Changes to an antibody Fv against small, acid-soluble spore protein I

The starting design is an antibody Fv with no settled position on its target, small, acid-soluble spore protein I from Paenibacillaceae. All structures and effects here are computed, and none has been confirmed by experiment.

Target: MNLNLRQAIVQRVTDKTDEEIFEIIADSVDGEERVLPGLGVLFEIIWKNSGSDVQNQLVTTLREHLA

Starting design: VH: QVQLVQSGAEVKKPGSSVKVSCKASGGTFDYYKIGWVRQAPGQGLEWVGSVKSASGETNYARKFQGRVTITADKSSNIAYMELTSLRFEDTAVYYCARMQEIYPDPNDYLGRYYMDVWGQGTTVTVSS VL: QSALTQPPSASGSPGQSVTISCTGTYNDGGILVSVSWYQQHAGKVPKLMIFEVSNRPSGVPDRFSGSKSGNTASLTVSGLQAEDEADYYCSSKIVRQGIYVFGGGTKLTVL

Here is the predicted structure of the unmutated complex.
């Protein structure tokens, strides 16, 4: 195994434009369960590199859509 | 290996509707997108729309909004495209295609979709 | 008119290389994302040759290659063979709309 999960996901998006990253995320929503860890890595990166206002907004959005 | 088998040719009058079926065999239908592409005689490929089989979410090209309905039945592995208010210019071969995620790297856990398997096409002729 | 512009034709002699371009236009969201290339022989169904700009599916010869620079994608067919004579279509997603668009197609003639 040449790359771990985090390294592989970072490599997939590192040289991409915002538009390309948007479409990668959109293509991963409602995909096979295999893509959920990839979305998880992206979420982790966003979380770790966001301020508390954005983190709170993410939590609020999640809470409002839990069924 | 996955194959897509489409329903047979149709001759329809202007103003009527057509419903084309697309059956997948030899693989799972789960979490596919099924795309529909048409080709008028002597013309190029034209996107009609798609459906995500898992959620039923659809996306239609603007040209077809209001006239097309695309559905997928996971239990039978059949997708359908229905086009209403048919016009002479709707005469075309209609293809379904499986939009499969291709994973060239086992560690690539993000989606990408490509039309990798195509049905053989269904000729729809709109004639008075 | 398509949001993706291709030359209507291209030609080359056996053994040569030909490049077919696909350029996005801004009037229909023609920013190229996830470019694919399809080959269609007369009377046949389309076949995927290149996906995500430069990747080849299994079974596609390595003389088919793809690239992108700015908002122009290119398909290059090297070592041209008679069986390469076909129509070639590029496709891309329209950003944020979840739908696809095809170029108008390029008829490749092997001289």
């Amino acid at each position: 195994m040449n790359l771990n999960l985090r390294q592989a996901i970072v490599q997939r998006v590192t040289d991409k434009t915002d538009e390309e990253i948007f479409e990668i995320i959109a293509d991963s929503v409602d995909g096979e369960e295999r893509v959920l860890p990839g979305l998880g890595v992206l979420f982790e990166i966003i979380w770790k590199n966001s301020g508390s206002d954005v983190q709170n907004q993410l939590v609020t959005t999640l809470r409002e859509h839990l069924a | 290996q996955v194959q897509l088998v489409q329903s047979g040719a149709e001759v329809k009058k202007p103003g009527s509707s057509v419903k084309v079926s697309c059956k997948a065999s030899g693989g799972t239908f789960d979490y596919y997108k099924i795309g529909w592409v048409r080709q008028a005689p002597g013309q190029g490929l034209e996107w009609v729309g798609s459906v995500k089989s898992a959620s039923g979410e659809t996306n239609y090209a603007r040209k077809f909004q209001g006239r097309v309905t695309i559905t997928a039945d996971k239990s039978s592995n059949i997708a359908y495209m229905e086009l209403t208010s048919l016009r002479f210019e709707d005469t075309a071969v209609y293809y379904c295609a499986r939009m499969q995620e291709i994973y060239p790297d086992p560690n690539d856990y993000l989606g990408r979709y490509y039309m990798d398997v195509w049905g053989q096409g269904t000729t729809v002729t709109v004639s008075s | 008119q398509s949001a993706l512009t291709q030359p209507p034709s291209a030609s080359g002699s056996p053994g040569q290389s030909v490049t077919i371009s696909c350029t996005g236009t801004y009037n229909d969201g023609g920013i190229l994302v996830s470019v694919s290339w399809y080959q269609q022989h007369a009377g046949k169904v389309p076949k995927l040759m290149i996906f995500e700009v430069s990747n080849r599916p299994s079974g596609v010869p390595d003389r088919f290659s793809g690239s992108k620079s700015g908002n122009t994608a290119s398909l290059t067919v090297s070592g041209l063979q008679a069986e390469d004579e076909a129509d070639y279509y590029c496709s891309s997603k329209i950003v944020r709309q979840g739908i696809y668009v095809f170029g108008g197609g390029t008829k490749l003639t092997v001289l």

Numbering runs sequentially along each chain, not by an antibody scheme. Binder residues are marked VH or VL, and unmarked residues belong to the target. Each variant is built from the working design, the best one so far, and compared with it.

1. VH Tyr109 to Lys puts a flexible cation in place of an aromatic ring in CDR-H3, where no contacts can yet be assigned. The variant is predicted to be the weaker binder. It also lacks a settled position, so the structure offers no reason, and the tyrosine stays.

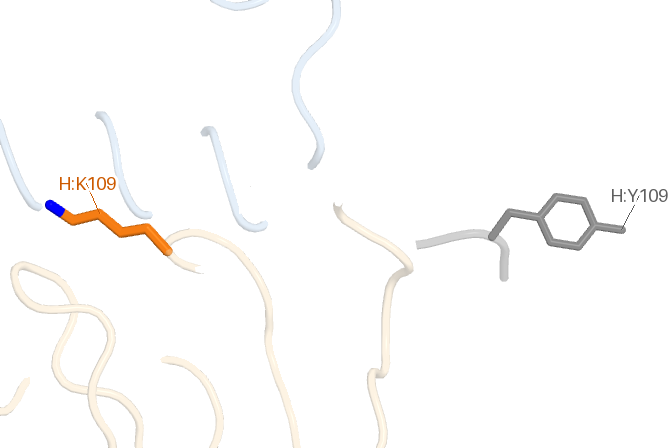
VH Tyr109 to Lys, with the old binder laid onto the new pose, the old side chain gray and the new one orange; target residues, blue in these close-ups, are too distant to appear. Only one of the repeated predictions is pictured each time, with dashes for its possible hydrogen bonds; the description keeps to bonds found in a majority of the models.

2. VH Leu110 to His makes the next CDR-H3 residue more polar; the leucine has no known partner at this stage. Judged against the working design, the change confers diminished predicted binding. The placement remains uncertain, so a need for an aliphatic side chain is only a guess.

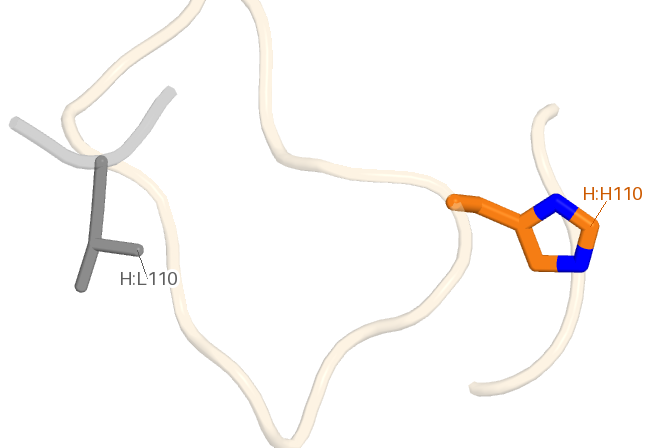
VH Leu110 to His, with the old binder laid onto the new pose and no target residue near enough to draw.

3. VH Tyr103 to Asp trades another CDR-H3 ring, also without assignable contacts, for a short acid. Should this change be made, recognition of the target is expected to continue about as before. With neither version docked reliably, that says little about the position, and the change is not kept.

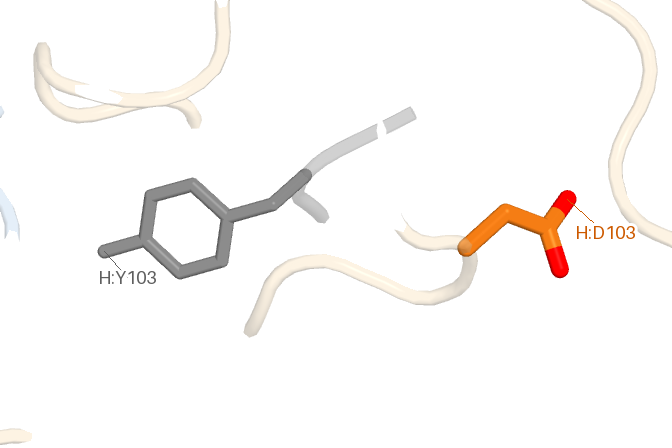
VH Tyr103 to Asp, with the old binder laid onto the new pose and no target residue in range.

4. VL Arg96 to Trp replaces a CDR-L3 cation, whose partners are undefined, with a bulky ring system. In the prediction, this variant is the weaker binder. It finds no dependable position either, so lost charge cannot be told apart from added bulk. The arginine remains.

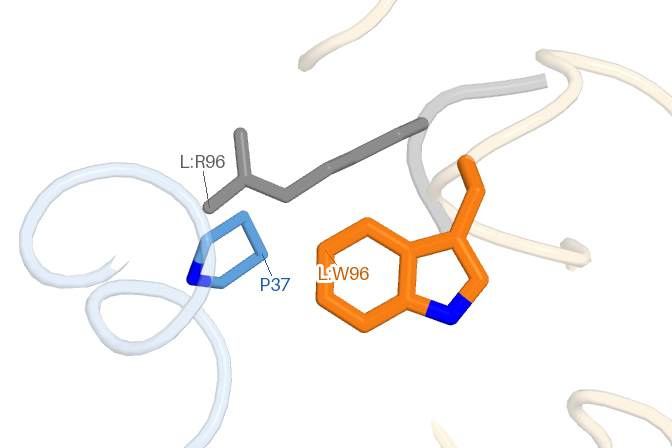
VL Arg96 to Trp near target Pro37, with the old binder laid onto the new pose.

5. VH Tyr109 to Thr tries a small, branched alcohol at this still unplaced CDR-H3 position. It confers diminished modelled binding and is dropped. There are again no contacts to interpret, but taken with the lysine result, it suggests that polarity alone cannot stand in for tyrosine.

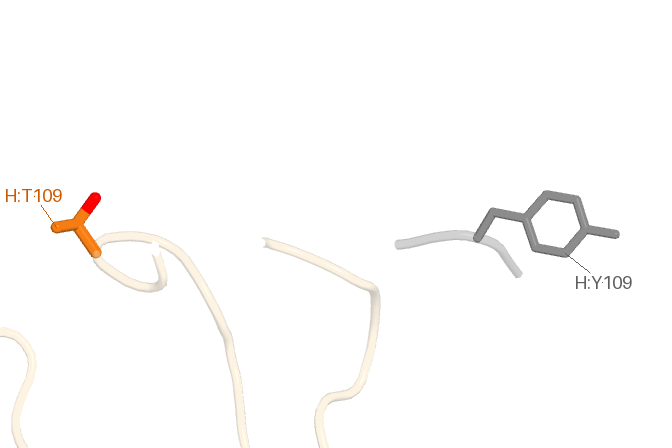
VH Tyr109 to Thr, with the old binder laid onto the new pose and no target residue close by.

6. VL Ser34 to Lys puts a long cation in CDR-L1, where the serine has no identifiable partner. With this change, recognition is predicted to improve, and the variant becomes the working design. The Fv now takes a defined position, with the lysine packed against Glu23 and Ile24 and forming a salt bridge to Asp27. Reaching this acidic helix face probably outweighs the repulsion from nearby Arg12.

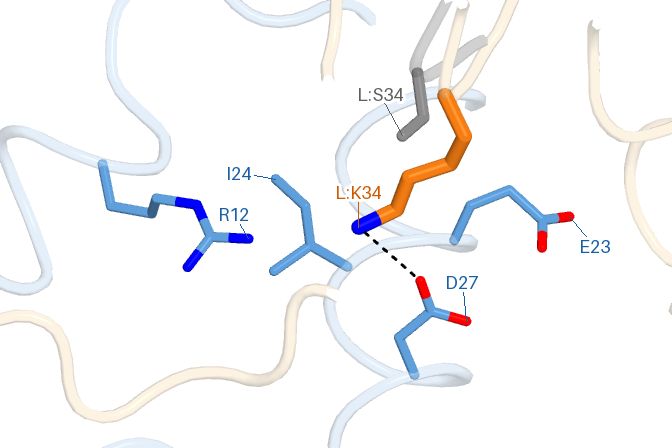
VL Ser34 to Lys with target Arg12, Glu23, Ile24 and Asp27.

7. VL Arg96 to Phe alters a residue that now lies against Phe22 and hydrogen bonds through its backbone to Glu23. The variant is predicted to be much the weaker binder and is discarded. The defined docking is lost. Although Phe22 might seem to invite a ring, both aromatic replacements have fared badly, perhaps because a flexible cation better suits the acidic surroundings.

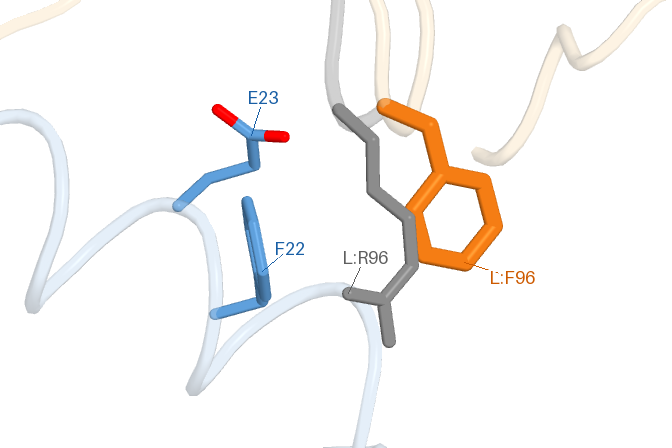
VL Arg96 to Phe beside target Phe22 and Glu23, with the variant laid onto the earlier design's pose.

8. VH Tyr113 to Val shrinks a CDR-H3 residue that rests on Asp27. Against the working design, it confers greatly improved predicted binding and is carried forward. The valine still packs on Asp27 and adds a hydrogen bond to it from its own backbone, so the smaller side chain may let the main chain approach. VL Lys34 also escapes its unfavorable proximity to Arg12, though it loses Ile24, and VH Tyr103 comes off Val35.

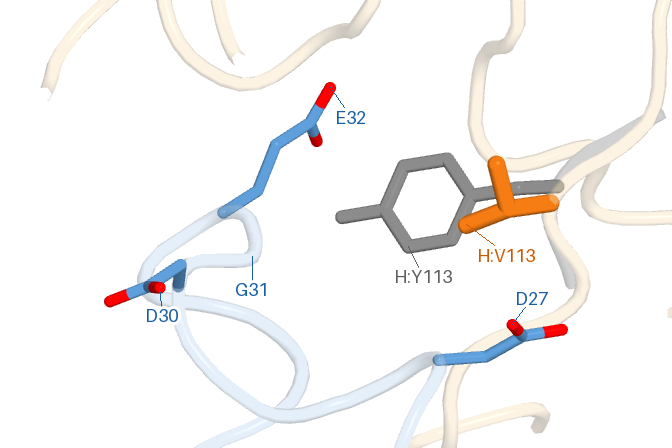
VH Tyr113 to Val with target Asp27, Asp30, Gly31 and Glu32.

9. VH Arg112 to Ile removes the charge from a CDR-H3 residue that lies against Arg12, cation beside cation. Should it be made, recognition is expected to deteriorate sharply, so the arginine stays. Isoleucine keeps the packing, and contacts appear elsewhere, including VH Gln100 with Glu32 and VL Lys93 with Asp27, but VH Asp105 loses its backbone hydrogen bond to Arg34. A branched residue may distort the loop, though the contacts hardly explain so large a drop.

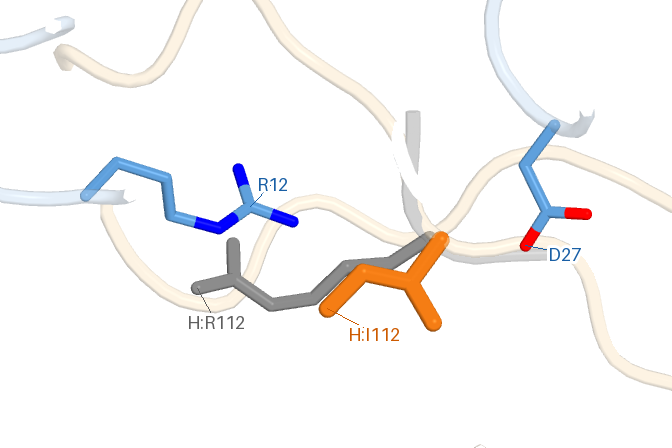
VH Arg112 to Ile with target Arg12 and Asp27.

10. VL Gly30 to Glu adds an acid at a CDR-L1 position with no lasting target contact. This variant is predicted to be the stronger binder and becomes the working design. The glutamate sits near Glu19, an unfavorable pairing, so the benefit is probably indirect, perhaps through a shift of the loop. VH Tyr103 regains Val35, VH Tyr109 reaches Ile9 and VL Val95 meets Glu23. Meanwhile VL Lys34 no longer packs on Asp27, and VL Lys68 loses a salt bridge to Glu20.

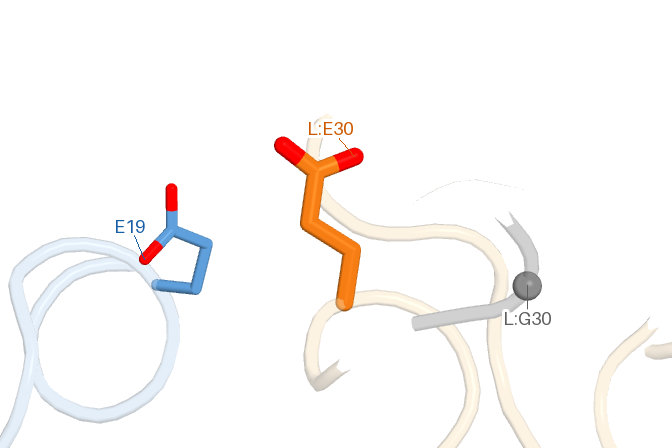
VL Gly30 to Glu near target Glu19, with the old binder laid onto the new pose.

11. VL Gly98 to Arg places a large cation in CDR-L3, where the glycine makes no consistent contact. The change confers greatly diminished computed binding and is not kept. The Fv no longer docks reliably. The loop may need glycine's flexibility or small size, even with an acidic helix in the neighborhood.

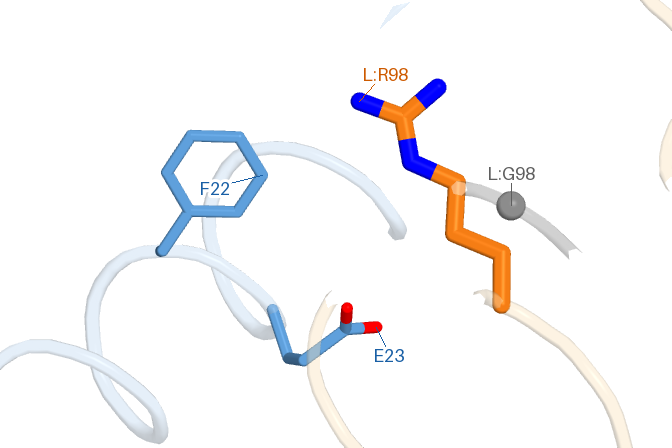
VL Gly98 to Arg with target Phe22 and Glu23.

12. VL Asn55 to Lys adds charge at a CDR-L2 position that does not regularly touch the target. With it, recognition is predicted to deteriorate greatly, and the asparagine is retained. The lysine finds no partner either. VH Ser55 gains a hydrogen bond to Asp30, but packing is lost between VH Tyr109 and Ile9, VL Val33 and Glu19, and VL Val95 and Glu23. The Fv seems to shift, for reasons the contacts do not reveal.

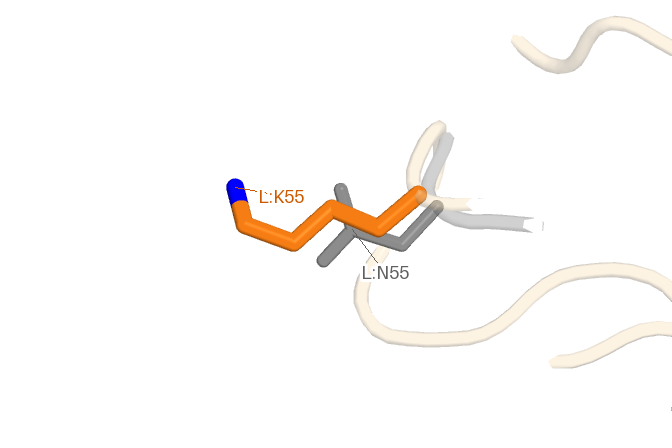
VL Asn55 to Lys, with no target residue near enough to draw.

13. VH Tyr109 to Phe removes only the hydroxyl from a residue now nestled against Leu5, Ile9 and Arg34. The variant is predicted to be by far the weaker binder and is set aside. Its placement becomes uncertain. Since lysine, threonine and phenylalanine all fall short, ring and hydroxyl appear to be needed together, although no hydrogen bond to the target accounts for the hydroxyl's role.

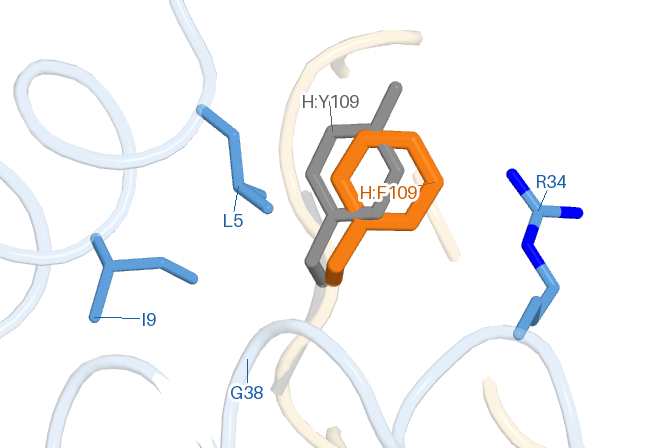
VH Tyr109 to Phe with target Leu5, Ile9, Arg34 and Gly38.

14. VL Arg96 to Phe is tried in the present working design, where the arginine forms a salt bridge to Glu19 alongside its contacts with Phe22 and Glu23. It confers greatly diminished predicted binding and is discarded, with the docking again undefined. The lost salt bridge may contribute, but the change was also costly before that bridge appeared, which points to a broader preference for arginine's charge and shape.

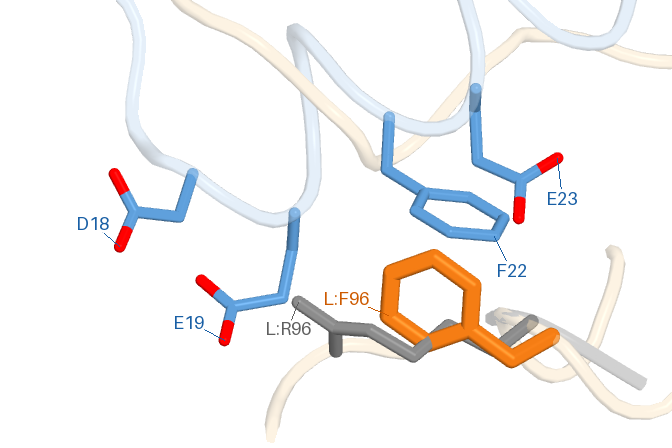
VL Arg96 to Phe with target Asp18, Glu19, Phe22 and Glu23, the variant laid onto the earlier design's pose.

15. VH Ser55 to Phe enlarges a CDR-H2 residue that just grazes Asp30. Should it be made, recognition is expected to deteriorate, so the serine stays. The ring gains no more purchase on Asp30, while VH Tyr31 comes off Gly31 and Glu32, and VH Lys52 stops packing on Asp30. VL Lys34 recovers its packing on Asp27 and VL Lys68 its bridge to Glu20, suggesting that the bulk tips the Fv away from the target loop.

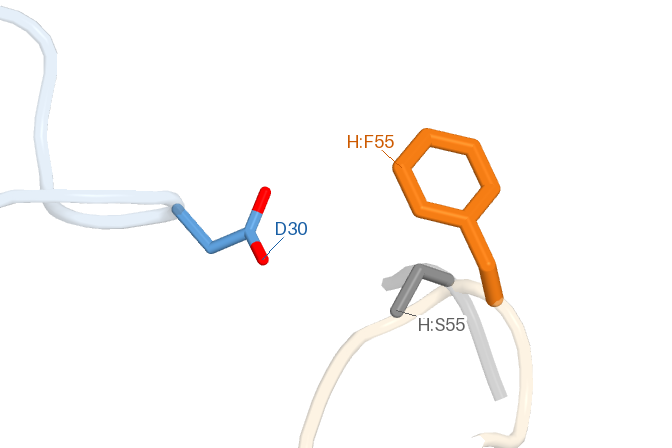
VH Ser55 to Phe beside target Asp30.

16. VH Gly111 to Arg adds a long side chain to a CDR-H3 residue whose backbone hydrogen bonds to Arg12 and Ser28. In the model, the variant is much the weaker binder, and it is dropped. The arginine keeps the Ser28 bond, hydrogen bonds to the backbone of Asp27 and Val29, and packs against Asp27, Ser28 and Gly31. However, the Arg12 bond goes, as do the VH Tyr103 bond to Glu32 and the VH Tyr109 contact with Ile9. Making room for it probably unseats the loop.

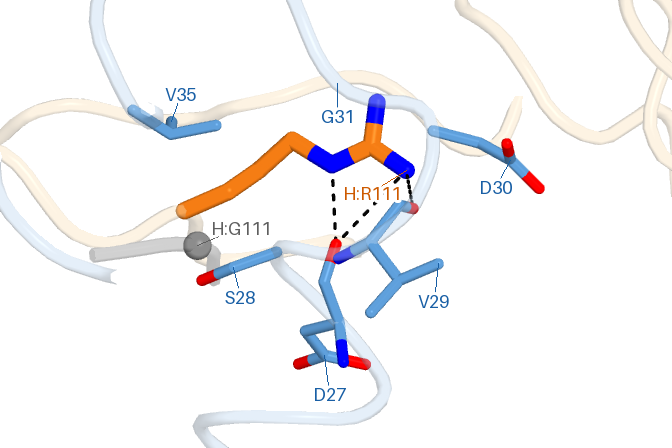
VH Gly111 to Arg with target Asp27, Ser28, Val29, Asp30, Gly31 and Val35.

17. VL Lys93 to Ser shortens a CDR-L3 residue that lies along Glu23 and forms salt bridges with both Glu23 and Asp27. Judged against the working design, it confers greatly diminished predicted binding, and the lysine stays. No reliable docking remains. Serine has neither the reach nor the charge to span these acids, which likely removes an anchor.

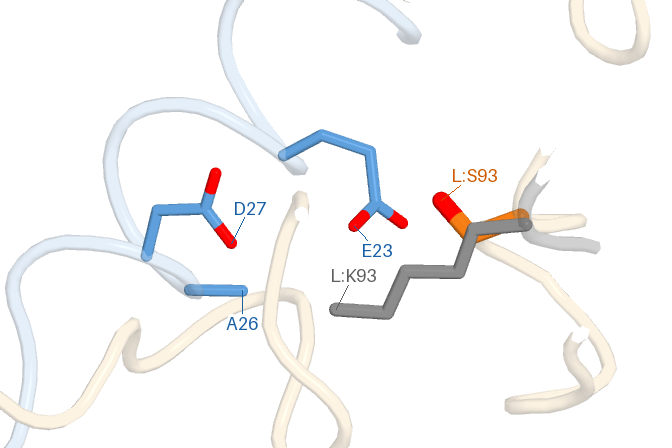
VL Lys93 to Ser with target Glu23, Ala26 and Asp27, the variant laid onto the earlier design's pose.

The best design overall is variant 10, which carries VL Ser34 to Lys, VH Tyr113 to Val and VL Gly30 to Glu. It is predicted to bind far better than the start, with moderate confidence in the modelled interface.

Final design: VH: QVQLVQSGAEVKKPGSSVKVSCKASGGTFDYYKIGWVRQAPGQGLEWVGSVKSASGETNYARKFQGRVTITADKSSNIAYMELTSLRFEDTAVYYCARMQEIYPDPNDYLGRVYMDVWGQGTTVTVSS VL: QSALTQPPSASGSPGQSVTISCTGTYNDGEILVKVSWYQQHAGKVPKLMIFEVSNRPSGVPDRFSGSKSGNTASLTVSGLQAEDEADYYCSSKIVRQGIYVFGGGTKLTVL

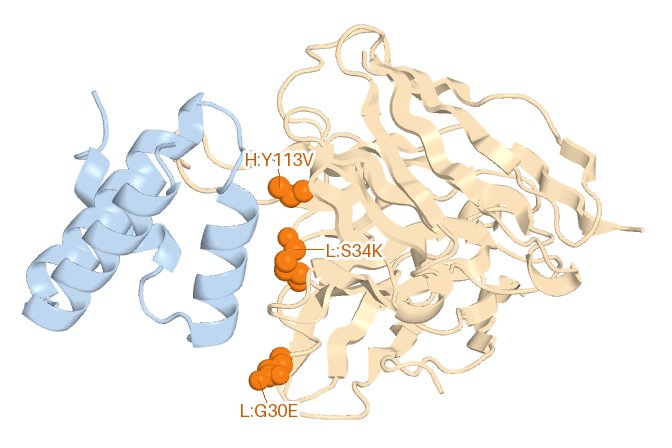
The final complex, with the target pale blue, the binder pale orange and the side chains that differ from the start as orange spheres.

The predictions favor a binder that meets the acidic helix face of Glu19, Glu23 and Asp27 with long cations, here VL Lys34, VL Lys93 and VL Arg96, with VL Val33 and VL Val95 packing alongside. The glutamate at VL 30 is favored too, though apparently for an indirect reason.

CDR-H3 carries much of the rest. The predictions favor tyrosine specifically at VH 109, against Leu5, Ile9 and Arg34, and leucine at VH 110, against Arg12, Ile24, Gly38 and Leu42. Glycine at VH 111 and a compact valine at VH 113 appear to let the backbone bond to the target. Arg12 pairs with the acids VH Asp108 and VL Glu52, and Asp30 with VH Lys52, although these pairings go untested.

The predictions argue against aromatic rings at VL 96 and VH 55, and against bulk in place of the glycines at VH 111 and VL 98. They also caution against applying charge rules locally: replacing VH Arg112 with isoleucine removes an apparent repulsion, and lysine at VL 55 adds a cation against an acidic target, yet both sharply weaken predicted binding. What this target seems to want is charge that reaches a partner while leaving the loops seated.